Mutations in an antibody Fv against KefG

The target is the bacterial glutathione-regulated potassium-efflux system ancillary protein KefG.

Target sequence: MSFVLVVFVHPAVRRSRLNRSLRDAVRDLEGVRVHDLYETYPDFFIDVAAEQAVLREAGALVVQHPIYWYSCPALLKEWFDLVWQQGFAFGPGERALAGKPWVSAVSTGSQPGAYHPEGLHRFTLEEILRPFEATARLCGMTWQDPFVTHDAVGVSAEVVREIGQAYRRRLEALRDALKGP

Starting Fv, with each chain numbered sequentially: VH: DVQLQESGPSLVKPSQTLSLTCSVTGDSSIYDGWSWIRKFPGNRLEYMGFVGYDGRTYYNPSLKSRISITRDTSKNQYYLDLNSVTTEDTATYYCANLARGYWGQGTLVTVSA VL: DIVLTQSPATLSVTPGNSVSLSCRASQSVSQYLHWYQQKSHESPRLLIKYAFQRVSGIPSRFSGSGSGTDFTLSINSVETEDFGMYFCQQSKELPLTFGGGTKLEIK

Folding the sequences together gives this model.
């Protein structure tokens, strides 16, 4: 009945073995549905009603993307701007996402250790994700600890599979929590 | 890969300044930052501080009035000064890139009269 | 400062058996917990970064799990080369802090 919705957002998925592997590790899970934004809307013409309908059905949201410029790929921002409307997601009205968990599943690129107090960007990924946390809280959602993969470029196939299994276990736990105690 | 090597005196008298050099070779980035850590007898580790790629420093408050970390980026060298040492400063001193997990071999410094 | 408490202080194991080492943080560090091995007279060696990401070149018998305040380093089928000190380190906030260590020794 209720399911975990993975909104997968990667403009160049063929060039990212890690993000492909994470998506593949969870897309056969019962109770998990993967929604690939760039595959569905390569032209950025988002069907707002269809997106709102799937968000209403979902019991939990996982937002999976690489970190681009301390944030996200452009289509994810467009999706929020167009789909997460007053009266649907926030403000007076339906608040269709209220009470639903949000997990950000993010990866970082080529600068090892960059998201570290001593690293290039000086912030942890959790600090970088605060705009998404603020969005979740405004919409009445339950912000969960992010699933973060640091230093994703050049990681061996064996380590990629291990990360994929950790991600799968995380989503299984999230799915199982939808059933309640 | 990056190699780090600590150098400096192995014996320092109380009340003197302990001065160490970290020499970095290999595939370092201009965006790297460098830390000093010490390991006391009994295996307790203490983070001392760091210097970032932009020259910003952070010093552990436990050492704030006594510690200085400086650099010469043209030589790829990073320096620790610890003032007014006592026998309690006897430790193995490491330089490291903690963001990437690289450590030097360490140098034992004994503070003794 | 975030205090990291490791247990047990010493762990005796027969080679071939599996072990788990614990690290507990005084407040949440999310995923910003790393595991090091240090043998006598050697530099610390990073094994696991960010709670569960095994570092390239580290044997697959090493794995990490946990988040928030409770973390575990697991070693499946301990080999004789694995004996030594293990410590955790948090990178959530400055000053960075280290656990007191677990000595892994032959039973």
């Amino acid at each position: 009945m209720s399911f975990v919705l993975v909104v997968f957002v990667h403009p160049a998925v063929r060039r990212s073995r890690l993000n492909r592997s994470l998506r593949d590790a969870v897309r056969d899970l019962e109770g998990v549905r993967v929604h690939d934004l760039y595959e569905t809307y390569p032209d950025f013409f988002i069907d707002v009603a269809a997106e709102q309908a799937v968000l209403r059905e979902a019991g939990a949201l996982v937002v999976q993307h690489p970190i681009y410029w301390y944030s996200c790929p452009a289509l994810l921002k467009e999706w929020f701007d167009l789909v997460w409307q007053q009266g649907f997601a926030f403000g007076p009205g339906e608040r269709a996402l209220a009470g639903k968990p949000w997990v950000s599943a993010v990866s970082t690129g080529s600068q090892p250790g960059a998201y570290h107090p001593e690293g290039l960007h000086r912030f942890t990924l959790e600090e970088i994700l605060r705009p998404f946390e603020a969005t979740a809280r405004l919409c009445g959602m339950t912000w969960q600890d992010p699933f973060v993969t640091h230093d994703a470029v050049g990681v061996s196939a064996e380590v990629v599979r291990e990360i994929g299994q950790a991600y799968r276990r995380r989503l299984e736990a999230l799915r199982d929590a939808l059933k309640g105690p | 890969d990056v190699q780090l090597q600590e150098s400096g005196p192995s014996l320092v008298k109380p009340s003197q300044t302990l001065s160490l050099t970290c020499s970095v070779t290999g595939d370092s980035s201009i965006y790297d930052g460098w830390s000093w850590i010490r390991k006391f007898p009994g295996n307790r580790l203490e983070y001392m501080g760091f210097v970032g790629y932009d020259g910003r420093t952070y010093y552990n408050p436990s050492l704030k009035s006594r510690i200085s970390i400086t650099r010469d980026t043209s030589k790829n060298q990073y320096y620790l000064d610890l003032n007014s040492v006592t026998t309690e400063d006897t430790a193995t001193y490491y330089c490291a890139n903690l963001a990437r997990g690289y450590w030097g071999q360490g140098t034992l410094v004994t503070v003794s009269a | 400062d975030i205090v990291l408490t490791q247990s047990p202080a010493t762990l005796s194991v027969t080679p071939g058996n599996s072990v788990s080492l614990s690290c507990r943080a005084s407040q949440s560090v999310s995923q910003y917990l790393h595991w090091y091995q240090q043998k006598s007279h050697e530099s610390p060696r990073l094994l696991i970064k960010y709670a569960f990401q095994r570092v390239s070149g580290i044997p697959s018998r090493f794995s990490g799990s946990g988040s928030g305040t409770d973390f575990t380093l697991s070693i499946n089928s301990v080999e004789t080369e694995d004996f030594g000190m293990y410590f955790c380190q948090q990178s959530k906030e400055l000053p960075l802090t280290f656990g007191g260590g677990t000595k892994l020794e032959i039973k």

All structures and binding outcomes here are computed predictions, and none has been measured in an experiment.

1. VL Y50Q lowers predicted affinity, so the starting Fv remains the parent. VL Tyr50, in CDR-L2, rests against His150 in a target loop. The mutant cannot be placed reliably on the target, which leaves the contacts of the glutamine unknown. A flexible amide is plausibly a poor substitute for a flat aromatic ring beside a histidine.

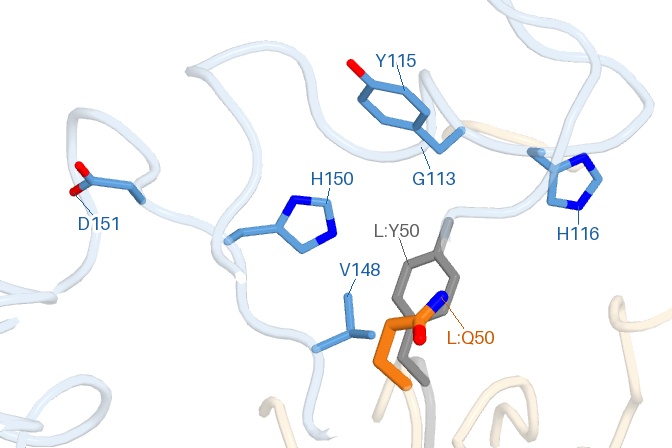
VL Y50Q near target Gly113, His116, Val148, His150 and Asp151, with the old side chain gray, the new one orange and the target residues blue. Dashes in these pictures mark polar contacts in a single prediction; some don't hold up in repeat predictions, and the text doesn't count them.

2. With VH R56E and VL Y32W together, predicted affinity is lower than the parent's. In CDR-H2, VH Arg56 lies against target Arg122 despite their shared positive charge. Glutamate removes that repulsion but hardly reaches the target arginine and forms no salt bridge. In CDR-L1, VL Trp32 keeps the tyrosine's packing with target Thr124, Glu126 and His150 and extends it to Leu125 and Val148. It also hydrogen bonds to the target Glu126 side chain, but gives up the bonds to the backbone of Leu125 and Glu126. The cost could come from either mutation.

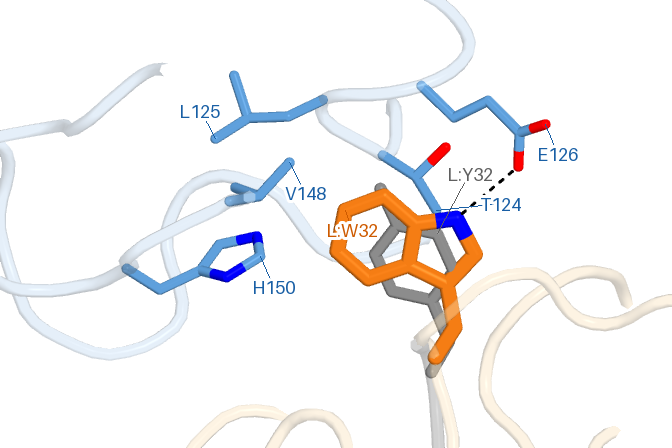
VL Y32W beside target Thr124, Leu125, Glu126, Val148 and His150.

3. VH Y53Q with VL S91I leaves predicted affinity about the same, and the parent is kept. VH Tyr53 in CDR-H2 leans on target Leu120, whereas glutamine finds no lasting partner. VL Ile91 in CDR-L3 meets target His116, as the serine does. Nearby, VL Tyr32 shifts its hydrogen bond from the backbone of target Glu126 to the side chain, and VL Lys92 loses its salt bridge to that glutamate. Either the lost contacts matter little, or the other changes offset them.

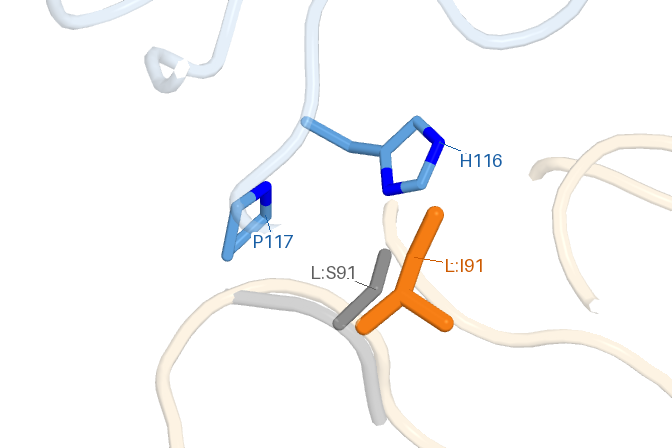
VL S91I next to target His116 and Pro117.

4. The mutant carrying VH D54G and VL S30N has lower predicted affinity and is set aside. VH Asp54 in CDR-H2 only grazes target Arg122, and glycine makes no consistent contact. In CDR-L1, VL Asn30 packs and hydrogen bonds with target Glu126, which the shorter serine scarcely reaches. Against this gain, VL Lys92 loses its salt bridge to that glutamate, and VL Gln53 loses its hold on target Thr149 and the His150 backbone. These losses, or the removal of a negative charge near target Arg122, may outweigh the new bond.

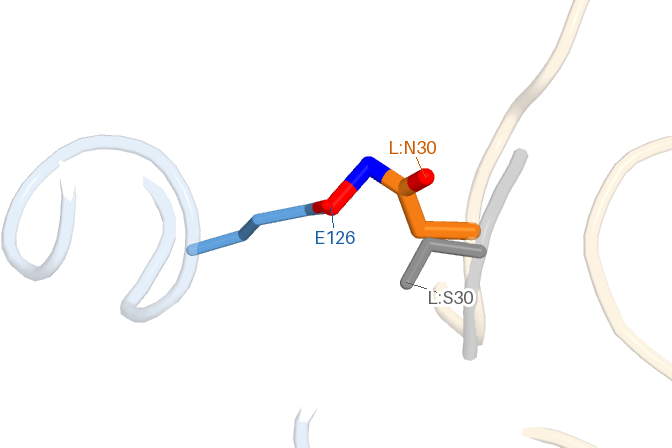
VL S30N with target Glu126.

5. Predicted affinity is essentially unchanged by VH R100K plus VL F52Y, and neither is carried forward. In CDR-H3, VH Lys100 lies against target Pro112 just as the arginine does. In CDR-L2, VL Phe52 sits on a hydrophobic patch formed by target Phe147, Ile163 and Ala166. Tyrosine loses the alanine contact and adds a hydrogen bond to the backbone of target Val148, while VL Gln31 loses its own bond to that backbone. The bond from VL Tyr32 to the target Glu126 backbone also goes. This looks like an exchange of contacts with no net benefit.

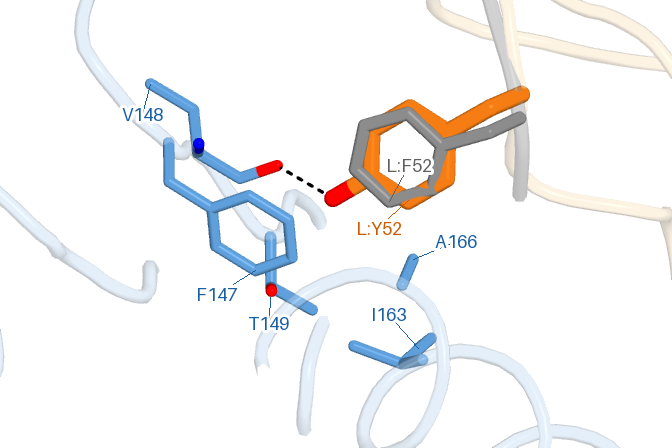
VL F52Y among target Phe147, Val148, Thr149, Ile163 and Ala166.

6. On its own, VH R56Y gives about the same predicted affinity, so the parent stands. Tyrosine preserves the packing against target Arg122 and removes the like-charge pairing. The repulsion therefore seems to cost little, perhaps because solvent screens it.

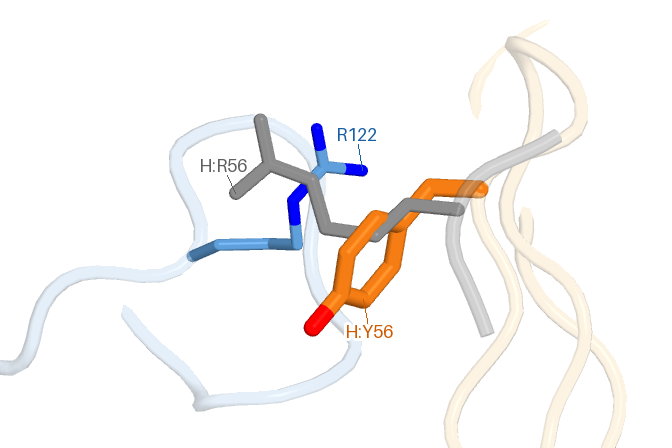
VH R56Y alongside target Arg122.

7. VL S30P combined with VL R54F makes predicted affinity far lower, and the mutant is dropped. In the parent, VL Arg54 of CDR-L2 forms salt bridges with Glu158 and Glu162 on a target helix, while VL Ser30 just brushes target Glu126. No dependable arrangement of the complex emerges for the mutant. Phenylalanine cannot pair with the acidic side chains, and proline may distort CDR-L1, so either mutation or both could be responsible.

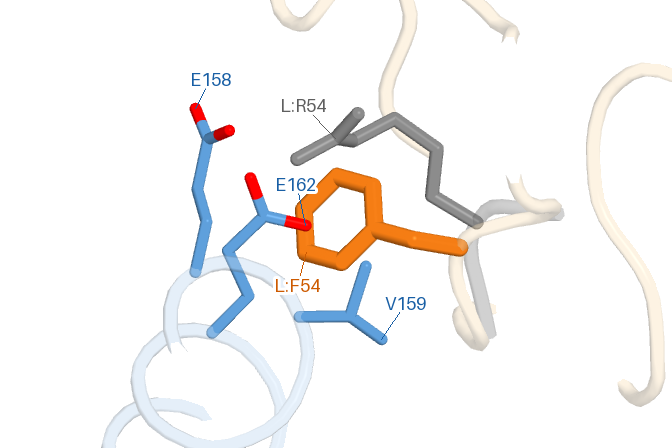
VL R54F, laid onto the parent's pose, with target Glu158, Val159 and Glu162.

8. VL S30N combined with VL S91Y makes predicted affinity higher, and this mutant becomes the parent. VL Asn30 reaches far enough to pack against target Glu126. VL Tyr91 keeps the serine's contact with target His116, bonds to that residue through its own backbone, and adds a hydrogen bond to the backbone of target Gly113. VL Leu96 now meets target His116 as VH Ala99 leaves it. At target Glu126, the backbone bond from VL Tyr32 and the salt bridge from VL Lys92 are lost. A large ring with a polar tip appears to suit the loop around target His116, though neither mutation is tested alone.

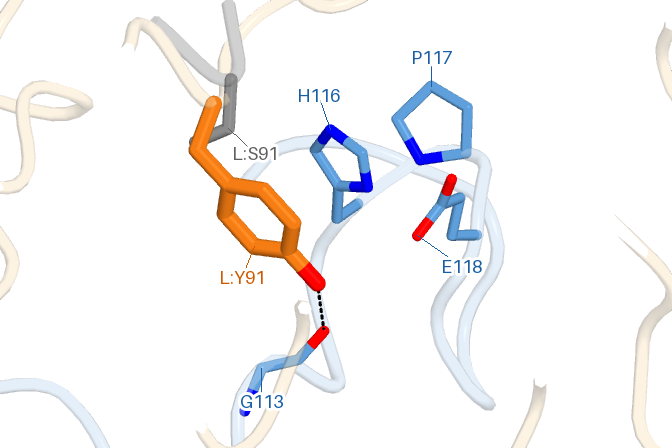
VL S91Y with target Gly113, His116, Pro117 and Glu118.

9. Adding VH D32G and VL K92R gives far lower predicted affinity, so the parent is retained. Both original residues are marginal to the interface. VH Asp32 in CDR-H1 skims target Gln111, and VL Lys92 in CDR-L3 has only glancing contact with target His116, Pro117 and Thr124. The mutant's position on the target is uncertain, and these faint contacts do not explain so large a fall.

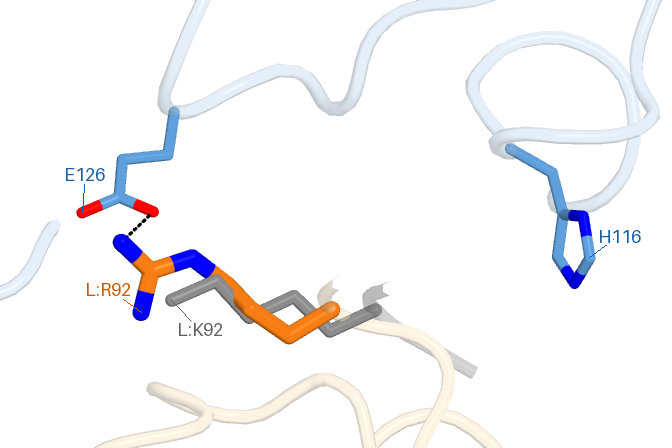
VL K92R near target His116 and Glu126.

10. For VL L96F, predicted affinity is much lower, and the mutation is not kept. VL Leu96 in CDR-L3 sits against target His116 in the parent, but the mutant complex is too uncertain for its contacts to be read. One possibility is that, in this parent, a larger and wholly nonpolar ring crowds the target loop while offering no hydrogen bond to its Glu118.

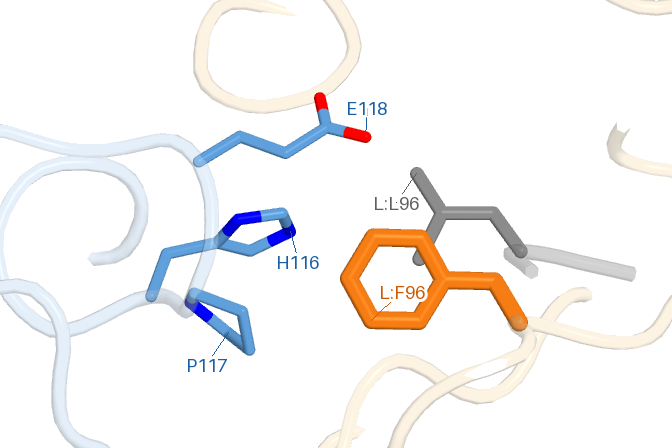
VL L96F beside target His116, Pro117 and Glu118.

11. Pairing VH D32G with VH L98G raises predicted affinity, and both pass into the new parent. The slight contact at VH position 32 moves from target Gln111 to Glu118. In CDR-H3, VH Gly98 only grazes target Glu118, as the leucine does. VL Tyr32 stops packing against target Glu126, and VL Tyr91 loses its bond to the target Gly113 backbone. The contacts do not account for the gain. The glycines may free space or let the VH loops relax around target Glu118, but their separate contributions are unknown.

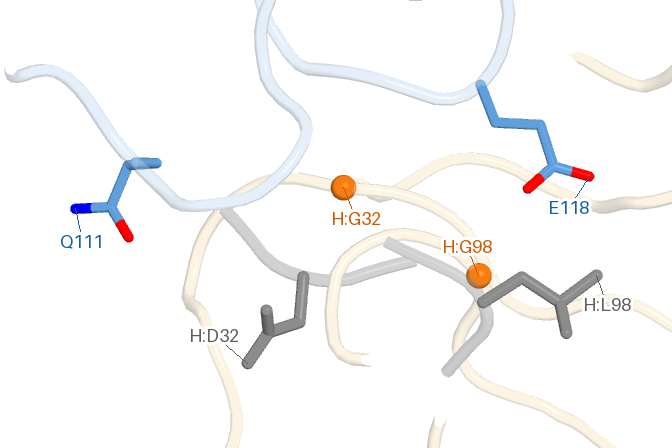
VH D32G and VH L98G with target Gln111 and Glu118.

12. VL K92R, now made alone, leaves predicted affinity far lower than the parent's and is discarded. The arginine forms a salt bridge with target Glu126, where lysine only brushes target His116, Pro117 and Thr124. The backbones of VH Gly98 and Ala99 gain bonds to target Glu118, and VH Ala99 returns to target His116. However, VH Tyr31 comes away from target Gln111, VH Arg100 leaves target Pro112, and VL Gln31 loses its bond to the target Val148 backbone. Accommodating the arginine seems to shift the wider interface at a cost that the salt bridge does not repay. This also makes K92R the likelier cause of the fall in mutant 9.

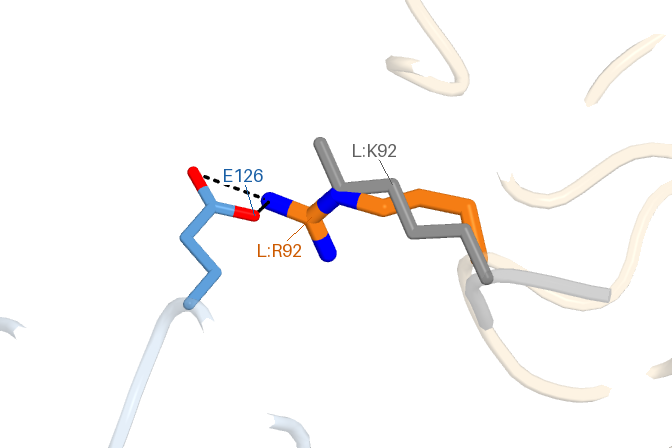
VL K92R with target Glu126.

13. For VL L96Y, predicted affinity is higher, and the mutant takes over as parent. VL Leu96 has only light contact with target His116 and Glu118 at this stage, whereas tyrosine packs against the glutamate and hydrogen bonds to it. Framework residue VH Tyr47 gives up that same role, and VL Tyr32 loses a bond to the target Tyr115 backbone. Meanwhile, VH Phe50 gains contact with target Pro117, and target Asp145 gains a hydrogen bond from VL Ser28 and packing from VL Asn30. The contrast with phenylalanine in mutant 10 suggests that the hydroxyl matters, as it is a good donor to a carboxylate. The parents differ, however, so the VH glycines may also help a ring fit.

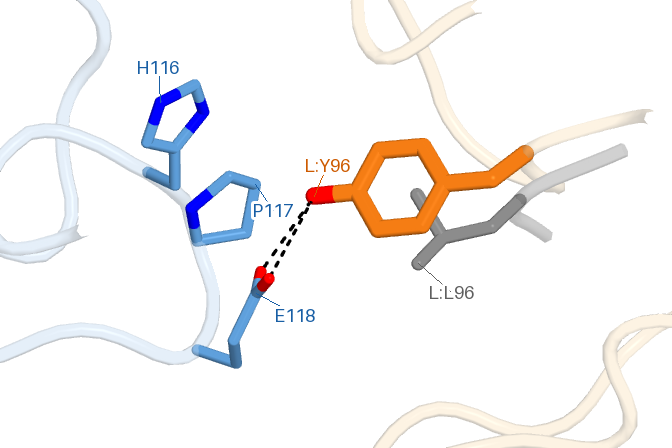
VL L96Y beside target His116, Pro117 and Glu118.

14. VL R54P sharply lowers predicted affinity, and the parent stays. Proline keeps the arginine's contact with target Val159 but loses the salt bridges to Glu158 and Glu162. VL Tyr32 also loses its packing with target Val148 and its bond to target His150. New contacts from VL Tyr50 to target Pro112 and from VL Lys92 to target Glu126 do not compensate. Together with mutant 7, this suggests that the acidic helix needs a positive partner, although proline may also strain CDR-L2.

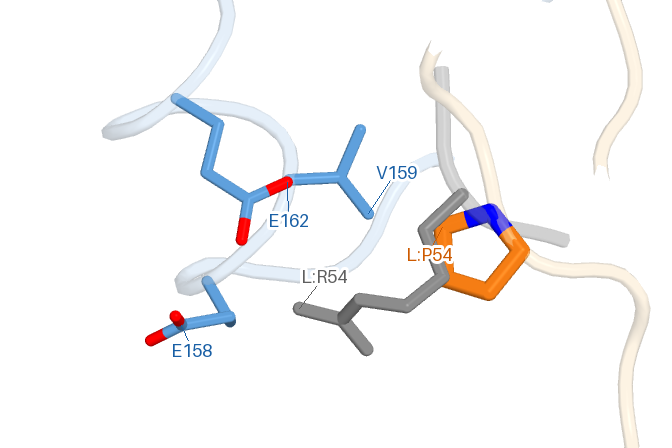
VL R54P facing target Glu158, Val159 and Glu162.

The best design is mutant 13, which carries VH D32G and L98G with VL S30N, S91Y and L96Y. Its predicted affinity is far higher than that of the starting Fv, and its interface is modelled with confidence.

Final Fv: VH: DVQLQESGPSLVKPSQTLSLTCSVTGDSSIYGGWSWIRKFPGNRLEYMGFVGYDGRTYYNPSLKSRISITRDTSKNQYYLDLNSVTTEDTATYYCANGARGYWGQGTLVTVSA VL: DIVLTQSPATLSVTPGNSVSLSCRASQSVNQYLHWYQQKSHESPRLLIKYAFQRVSGIPSRFSGSGSGTDFTLSINSVETEDFGMYFCQQYKELPYTFGGGTKLEIK

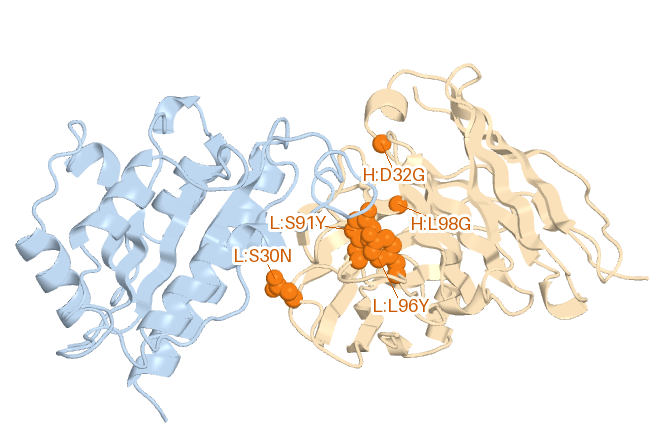
The whole final complex, with KefG pale blue, the Fv pale orange and the side chains that differ from the start as orange spheres.

The predictions favor a binder that surrounds the target loop from His116 to Leu120 with aromatic rings and hydrogen bond donors. Target Glu118 is the focus, bonded by VL Tyr91, VL Tyr96 and the backbone of VH Gly33. VH Phe50 and VL Leu94 cover target Pro117, while VH Tyr31 and Tyr53 cover target Leu120. Glycines at VH 32 and 98 are favored as a pair, though they make little contact.

Elsewhere, the predictions favor arginine at VL 54, opposite target Glu158 and Glu162, and tyrosine over glutamine at VL 50, against target His116 and His150. The best design also keeps an aromatic ring at VL 52 on the target's hydrophobic patch and pairs VL Lys49 with target Asp151. Amide side chains at VL 30, 31 and 53 bond to the target backbone at Pro146, Val148 and His150, and the neutral donors VL Asn30 and Tyr32 engage target Glu126. VH 56 accepts arginine or tyrosine about equally.

The predictions argue against proline at VL 54, and probably against losing the positive charge there at all. They also disfavor arginine at VL 92 and, at least without the VH glycines, phenylalanine at VL 96. An added salt bridge or hydrogen bond does not by itself mean higher predicted affinity, and each has to be weighed against what the rest of the interface gives up.